Scientist: The binder is meant to cover a patch of helices and loops on a bacterial integron gene cassette protein, a surface that mixes charged and aromatic side chains.

The target sequence is: MKNLEPSVIRQRLIIEGHYGINADGKTIKYYLKELSKVLKMRIFSGPYSWPPDKWDNQDVPLYELNGFVAWTESGCHVYAWRKVKFFTSDIYSCKKFDVKKVVMFTKDFFKSKDLVHQEI

The starting design, a 74-residue minibinder, is: GLEEEAERLLEEMDRLMDEVDFPSAKDVINPFFDLKEAYRTYKKRGDEEYLRRAYRKFRRKFRRFLRKLRRRRQ

Predicted complex (target, then binder):
């Protein structure tokens, strides 16, 4: 891919796998908050997540898990399909971050046995 | 009873999650999520045994977590 602006750091990481925990919207929010600490990212806005606990307590068809956090150094978005317990964590940063550290934390947090990742 | 006790512990842990980091909560966080699921299942289908098993596991881990939290706050 052509580097249109060499003076701007852009590090992108896609992580995905199956999670081995029971997760809800608060789980995603907590992950994003703790990920921010692991990467030493300053939170600009959020984290936010969906659905809120009150929706999960209703007899409503499955809502997928969704959440994001905005850092002053860009952000992270998580999406999870609850029926199959599959998730993605997509990190975009204008500040260099330790890929191995993020991957290890994410694997440990979600108790994933099949986690894969790719930098773009 | 069991339902009320589970609800109480869930509410207490929910409040603490805003204050604790993952390394500190690592051994209690998954039992907490498991108890939440068991509680929801109980409210829908009445599976008391599932709730009881998840409650006992969480309570053990939660007591340990609280002792660790107290030591760090001294």
């Amino acid at each position: 891919m052509k580097n249109l602006e060499p003076s701007v750091i852009r590090q992108r990481l896609i992580i995905e796998g199956h999670y081995g925990i029971n997760a809800d919207g608060k789980t995603i929010k907590y992950y994003l908050k703790e990920l921010s600490k692991v990467l030493k990212m300053r939170i600009f806005s959020g984290p936010y997540s969906w659905p809120p606990d009150k929706w999960d307590n209703q007899d409503v068809p499955l809502y997928e898990l969704n959440g994001f956090v905005a850092w002053t150094e860009s952000g992270c978005h998580v999406y999870a399909w609850r029926k199959v317990k599959f998730f993605t964590s997509d990190i975009y940063s204008c500040k260099k971050f330790d890929v191995k550290k993020v991957v290890m934390f994410t694997k440990d947090f979600f108790k994933s046995k099949d986690l894969v990742h790719q930098e773009i | 009873g069991l339902e009320e006790e589970a609800e109480r512990l869930l509410e207490e842990m929910d409040r603490l999650m805003d204050e604790v980091d993952f390394p500190s909560a690592k051994d209690v966080i998954n039992p907490f999520f498991d108890l939440k699921e068991a509680y929801r299942t109980y409210k829908k289908r009445g599976d008391e045994e599932y709730l009881r098993r998840a409650y006992r596991k969480f309570r053990r881990k939660f007591r340990r977590f609280l002792r660790k939290l107290r030591r760090r706050r001294q």

What kind of evidence do we have?

Colleague: Every structure and outcome here is computed, and no binding has been measured. The starting design has no reliable placement on the target.

Scientist: What happens with D18H/D21P, in the binder's first helix and the loop after it?

Colleague: The variant is a poorer predicted binder than the start. Neither design has a dependable pose, so contacts cannot explain the difference. Both aspartates stay.

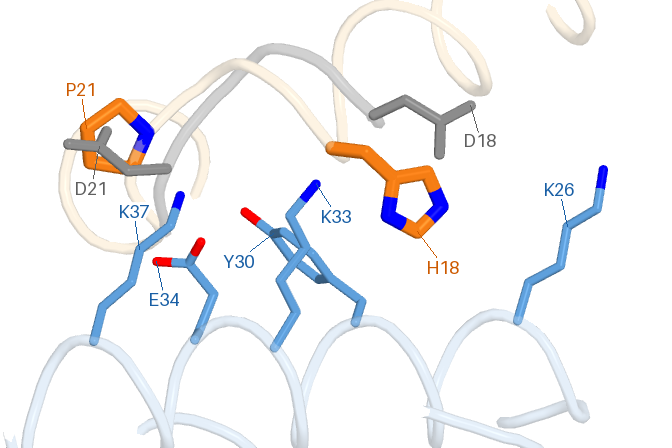
D18H/D21P near target K26, Y30, K33, E34 and K37, with old side chains gray, new ones orange and target residues blue. Here and below, any dashes link polar atoms that lie close in one sampled model; some don't hold up in repeat predictions, and the text doesn't count them.

Scientist: And R40T, in the second helix?

Colleague: It underperforms in silico. A long, positive side chain becomes short and neutral, but with the pose still uncertain, no lost contact can be identified. R40 stays.

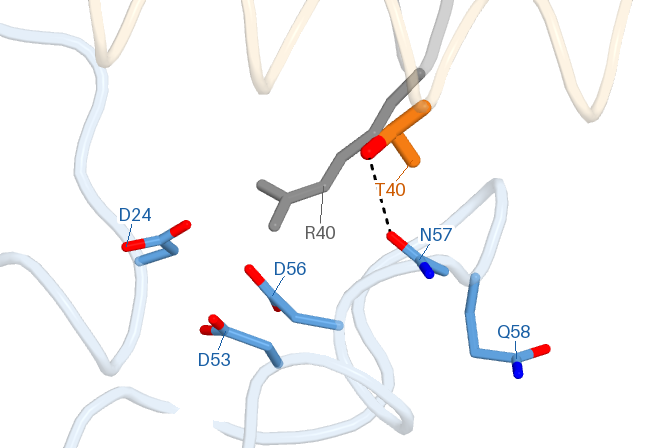
R40T with target D24, D53, D56, N57 and Q58.

Scientist: What about D21S in the loop?

Colleague: The modelled interface improves, and this becomes the working design. The binder now has a credible pose, with S21 brushing the target's Y30, E34 and K37. A small, neutral serine may sit more easily beside E34 than a negative aspartate does.

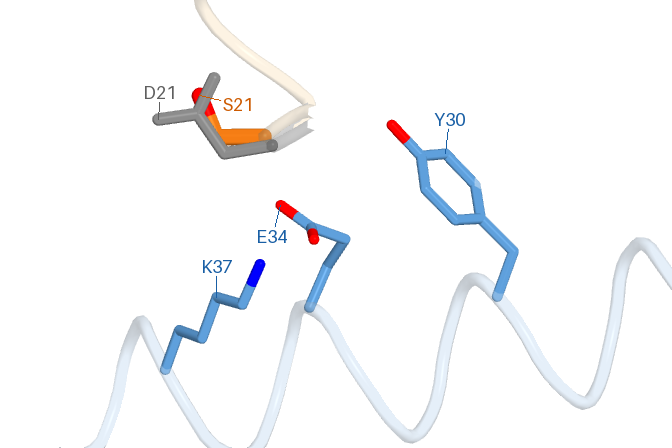
D21S with target Y30, E34 and K37.

Scientist: How does D18G compare with that?

Colleague: It is a far poorer predicted binder, so D18 stays. The aspartate has a backbone hydrogen bond to the target's K33, while the variant has no clear pose. Glycine removes the negative charge and may also loosen the first helix.

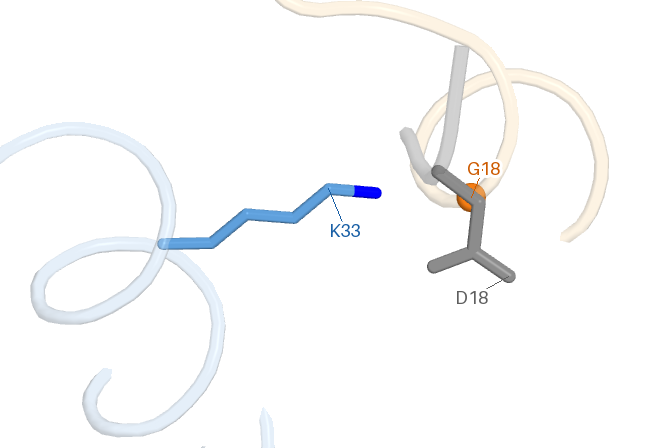
D18G laid onto the earlier design's pose, with target K33.

Scientist: And A25V, early in the second helix?

Colleague: The modelled interface deteriorates, and alanine is kept. A25 only grazes the target's Y30, yet with valine the placement becomes uncertain. There may be too little room for a branched side chain.

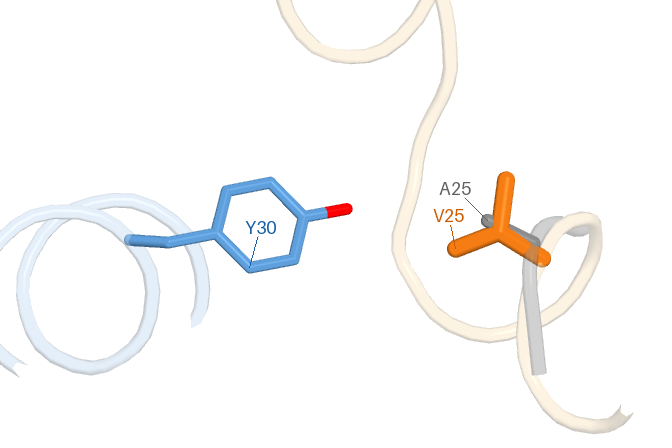
A25V with target Y30.

Scientist: What does M17L do in the first helix?

Colleague: It outperforms the working design in silico and replaces it. Leucine packs against the target's Y30, as methionine does, and adds a backbone hydrogen bond to K33. The binder's S21 also gains a backbone hydrogen bond to Y30, and its F22 now rests against that ring. The less flexible leucine may seat this whole corner better.

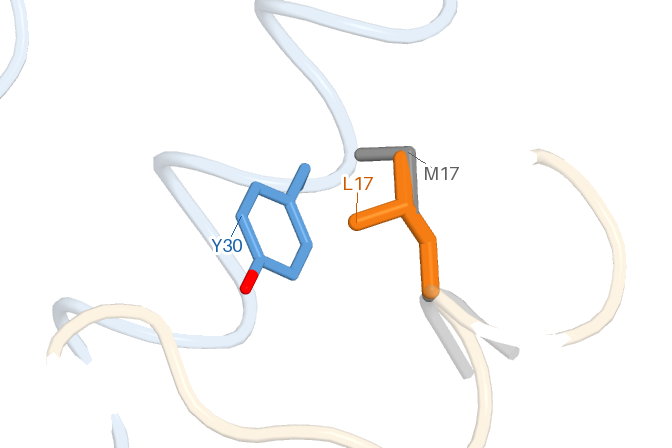
M17L with target Y30.

Scientist: What about L17E at the same position?

Colleague: The modelled interface deteriorates sharply, so leucine stays. Its packing on the target's Y30 and its backbone bond to K33 give way to an unsettled pose. A charged glutamate is probably a poor substitute for a hydrophobic side chain against that ring.

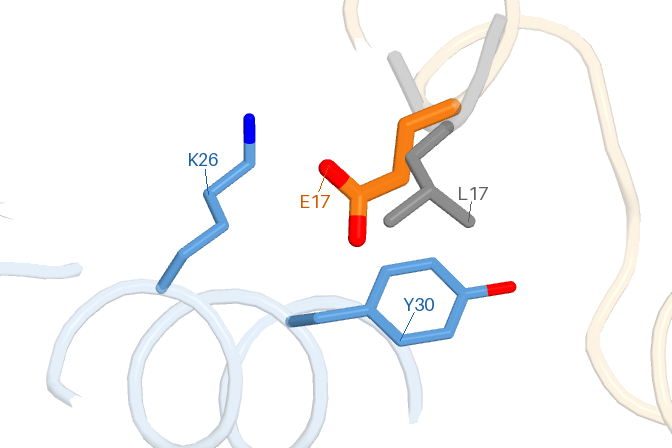
L17E laid onto the earlier design's pose, with target K26 and Y30.

Scientist: And F22I/A25V, both in the second helix?

Colleague: The pair underperforms badly in silico and is dropped. F22 lies against the target's Y30, E34, F105, D108 and F109, with backbone hydrogen bonds to Y30 and E34, whereas the variant has no reliable pose. Isoleucine may not fill the ring's space, but A25V is already unfavorable alone, so the blame cannot be assigned to position 22.

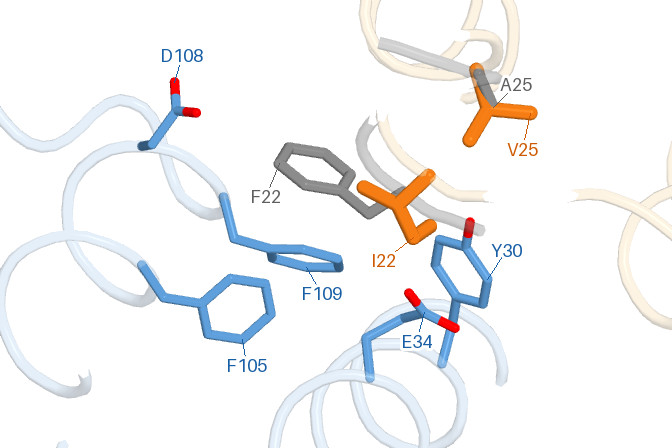
F22I/A25V laid onto the earlier design's pose, with target Y30, E34, F105, D108 and F109.

Scientist: How does S21Q fare in the loop?

Colleague: This is a much poorer predicted binder, and serine is retained. S21 has a backbone hydrogen bond to the target's Y30, but with glutamine no firm placement emerges. Both are neutral and polar, which suggests that the extra length is the problem.

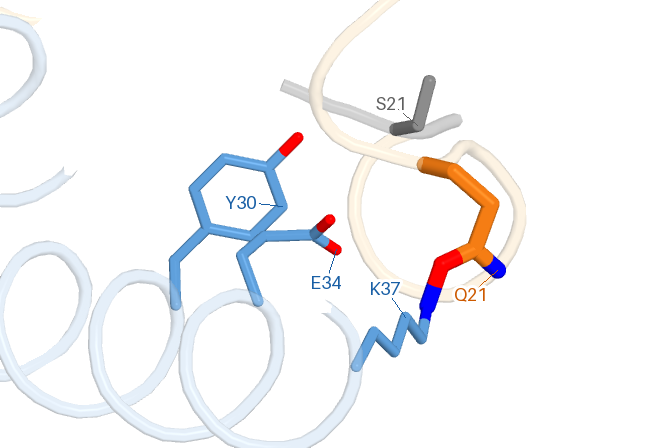
S21Q with target Y30, E34 and K37.

Scientist: What about A6S/F22Y, with one substitution in each helix?

Colleague: The variant is a better predicted binder and becomes the working design. Y22 keeps the backbone bonds and the packing on the target's Y30, E34, F105 and F109, and it now hydrogen-bonds to D108, as its added hydroxyl allows. The binder's S21 trades its backbone bond to Y30 for a hydrogen bond to K37. Position 6 has no consistent target contact either way, so tyrosine is the likelier contributor, though no variant separates the two.

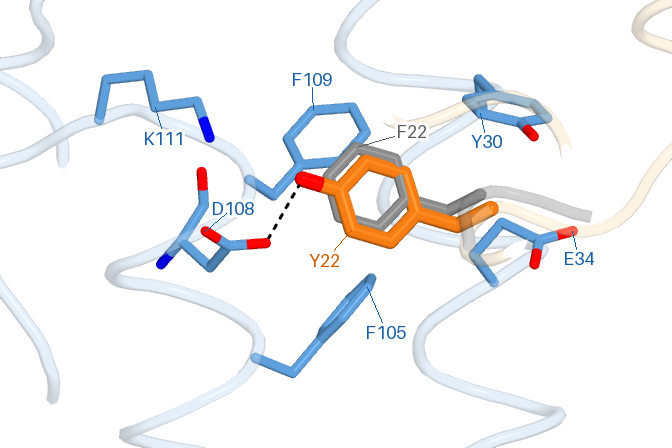
F22Y with target Y30, E34, F105, D108, F109 and K111.

Scientist: And A25L?

Colleague: In silico it underperforms by a wide margin, so A25 stays. Alanine's light touch on the target's Y30 is replaced by an uncertain pose. Leucine suits helices well, so bulk seems a likelier cause than helix stability.

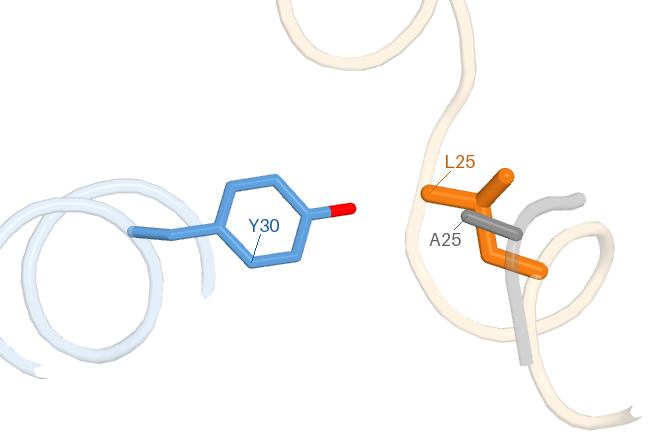
A25L with target Y30.

Scientist: What happens with S21R/A25K?

Colleague: The modelled interface deteriorates severely, and neither is kept. The binder's S21 bonds to the target's K37 and its A25 skims Y30, but the variant cannot be placed reliably. Both new side chains are long and positive, so crowding or repulsion from K37 could contribute.

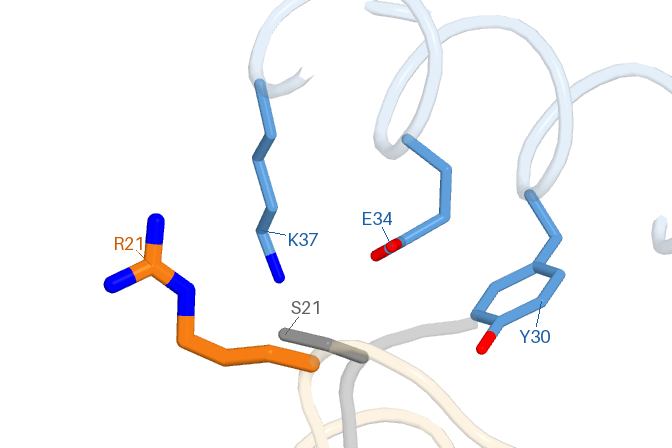
S21R laid onto the earlier design's pose, with target Y30, E34 and K37.

Scientist: How about A25P?

Colleague: Proline makes a far poorer predicted binder, and alanine remains. The faint contact with the target's Y30 disappears along with the pose. Proline's ring may crowd the site, as valine and leucine seem to, and may also distort the helix.

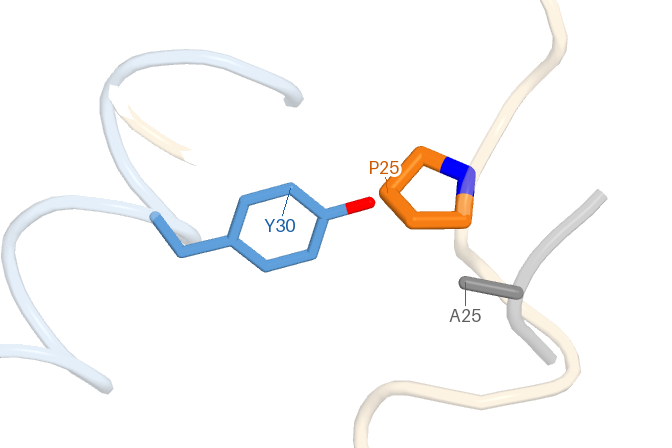
A25P with target Y30.

Scientist: And S21W?

Colleague: It greatly underperforms the working design in silico, so serine stays. There is no dependable pose to preserve the hydrogen bond to the target's K37. As with glutamine, the loop appears to lack room for a larger side chain.

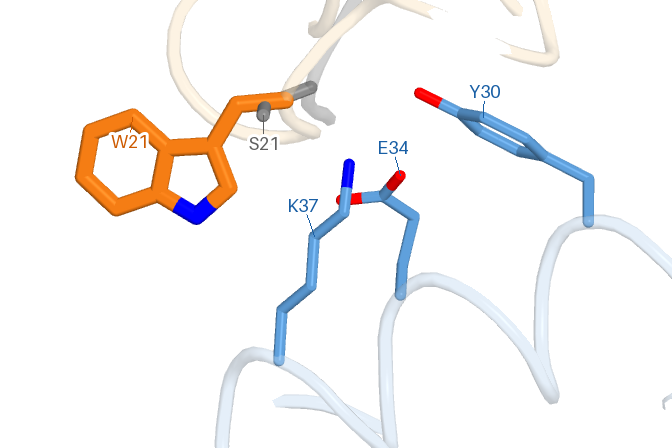
S21W with target Y30, E34 and K37.

Scientist: What does D18E do in the first helix?

Colleague: The modelled interface deteriorates, and aspartate is kept. Glutamate retains the backbone bond to the target's K33 but loses the salt bridge that D18 now makes with the target's K26. The binder's L17 also stops packing on that lysine. The charge is unchanged, so the extra methylene probably misplaces the carboxylate.

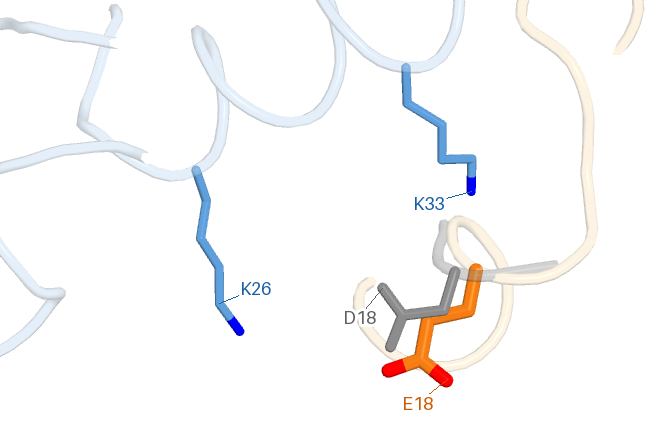
D18E with target K26 and K33.

Scientist: What about F33R/K36Y, further along the second helix?

Colleague: Together they give a much poorer predicted binder and are discarded. The binder's F33 packs on the target's I21, N22 and T27, and its K36 forms salt bridges with D24 and D53, while the variant has no settled pose. Losing either the hydrophobic packing or the charge pairing could account for that.

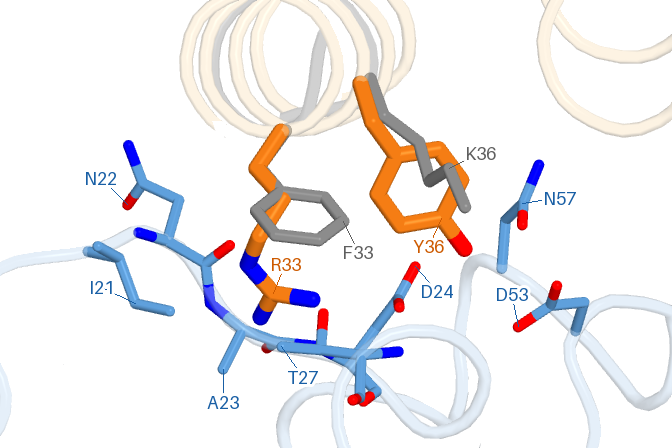
F33R/K36Y laid onto the earlier design's pose, with target I21, N22, A23, D24, T27, D53 and N57.

Scientist: And K36Q alone?

Colleague: The modelled interface deteriorates steeply, so lysine stays. Neutral glutamine cannot form salt bridges with the target's D24 and D53, and the pose becomes uncertain. This suggests that the positive charge matters here, which also fits the result for F33R/K36Y.

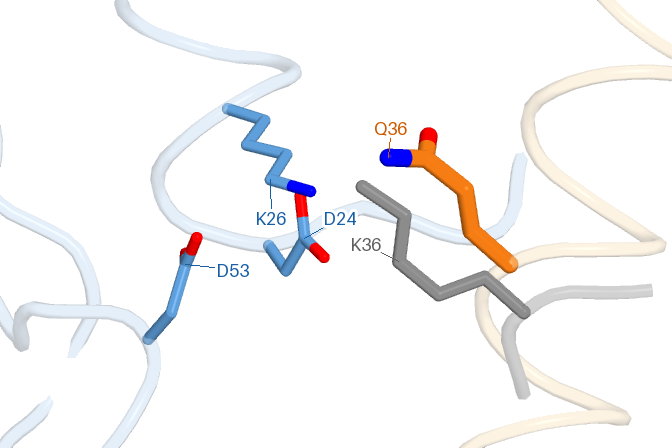
K36Q with target D24, K26 and D53.

Scientist: How does N30E/E37H fare, also in the second helix?

Colleague: It outperforms the working design in silico and is carried forward. N30 only brushes the target's I21 and K111, whereas E30 packs on I21, perhaps through its longer side chain. H37 packs on the target's N22, as glutamate does. The binder's F33 shifts from I21 and N22 to D24 and K26, its K36 gains packing on D24, and its Y22 stops packing on Y30. The interface seems to resettle, and neither substitution can be credited alone.

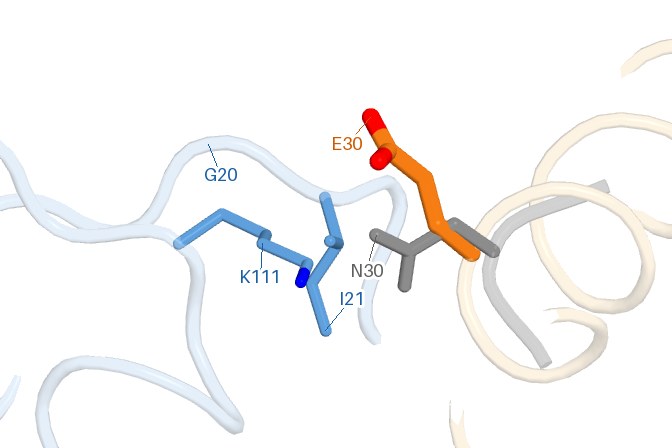
N30E with target G20, I21 and K111.

Scientist: Which design is best overall?

Colleague: That last variant, which carries A6S/M17L/D21S/F22Y/N30E/E37H. It is a far better predicted binder than the start, and its interface is modelled with confidence.

Its sequence is: GLEEESERLLEEMDRLLDEVSYPSAKDVIEPFFDLKHAYRTYKKRGDEEYLRRAYRKFRRKFRRFLRKLRRRRQ

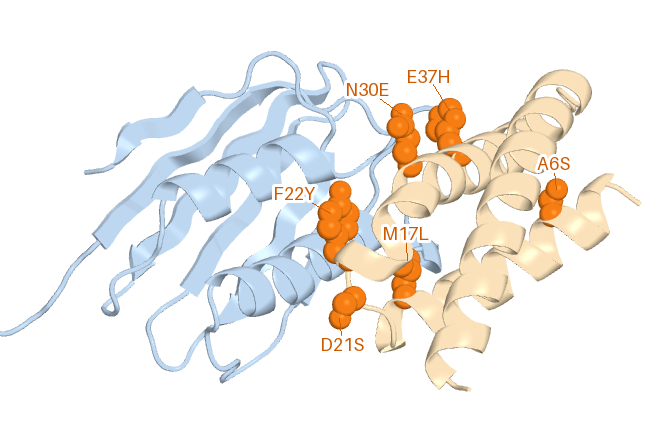
The whole final complex, with the target pale blue, the binder pale orange and side chains that differ from the start as orange spheres.

Scientist: So what does this target want from a binder?

Colleague: Around the target's Y30, the predictions favor leucine at binder position 17 and small neighbors: serine at 21, bonding to K37, and alanine at 25. They favor an aromatic ring at 22 against the target's F105 and F109, probably tyrosine for its bond to D108. Further along, the binder's F33 packs on the target's D24, K26 and T27, with E30 against I21 and H37 against N22, though none of these is varied alone.

They also favor matched charges. The binder's D14 and D18 pair with the target's K26, and aspartate fits position 18 better than glutamate. The binder's K36 and R40 pair with the target's D24 and D53, with R40 also reaching D56. Its own K26 and R45 form salt bridges with D108 and D59, respectively, although those positions and D14 are untested.

The predictions argue against glutamate at binder position 17, glycine at 18, bulky side chains at 21 or 25, proline at 25, and removing the positive charge at 36 or 40.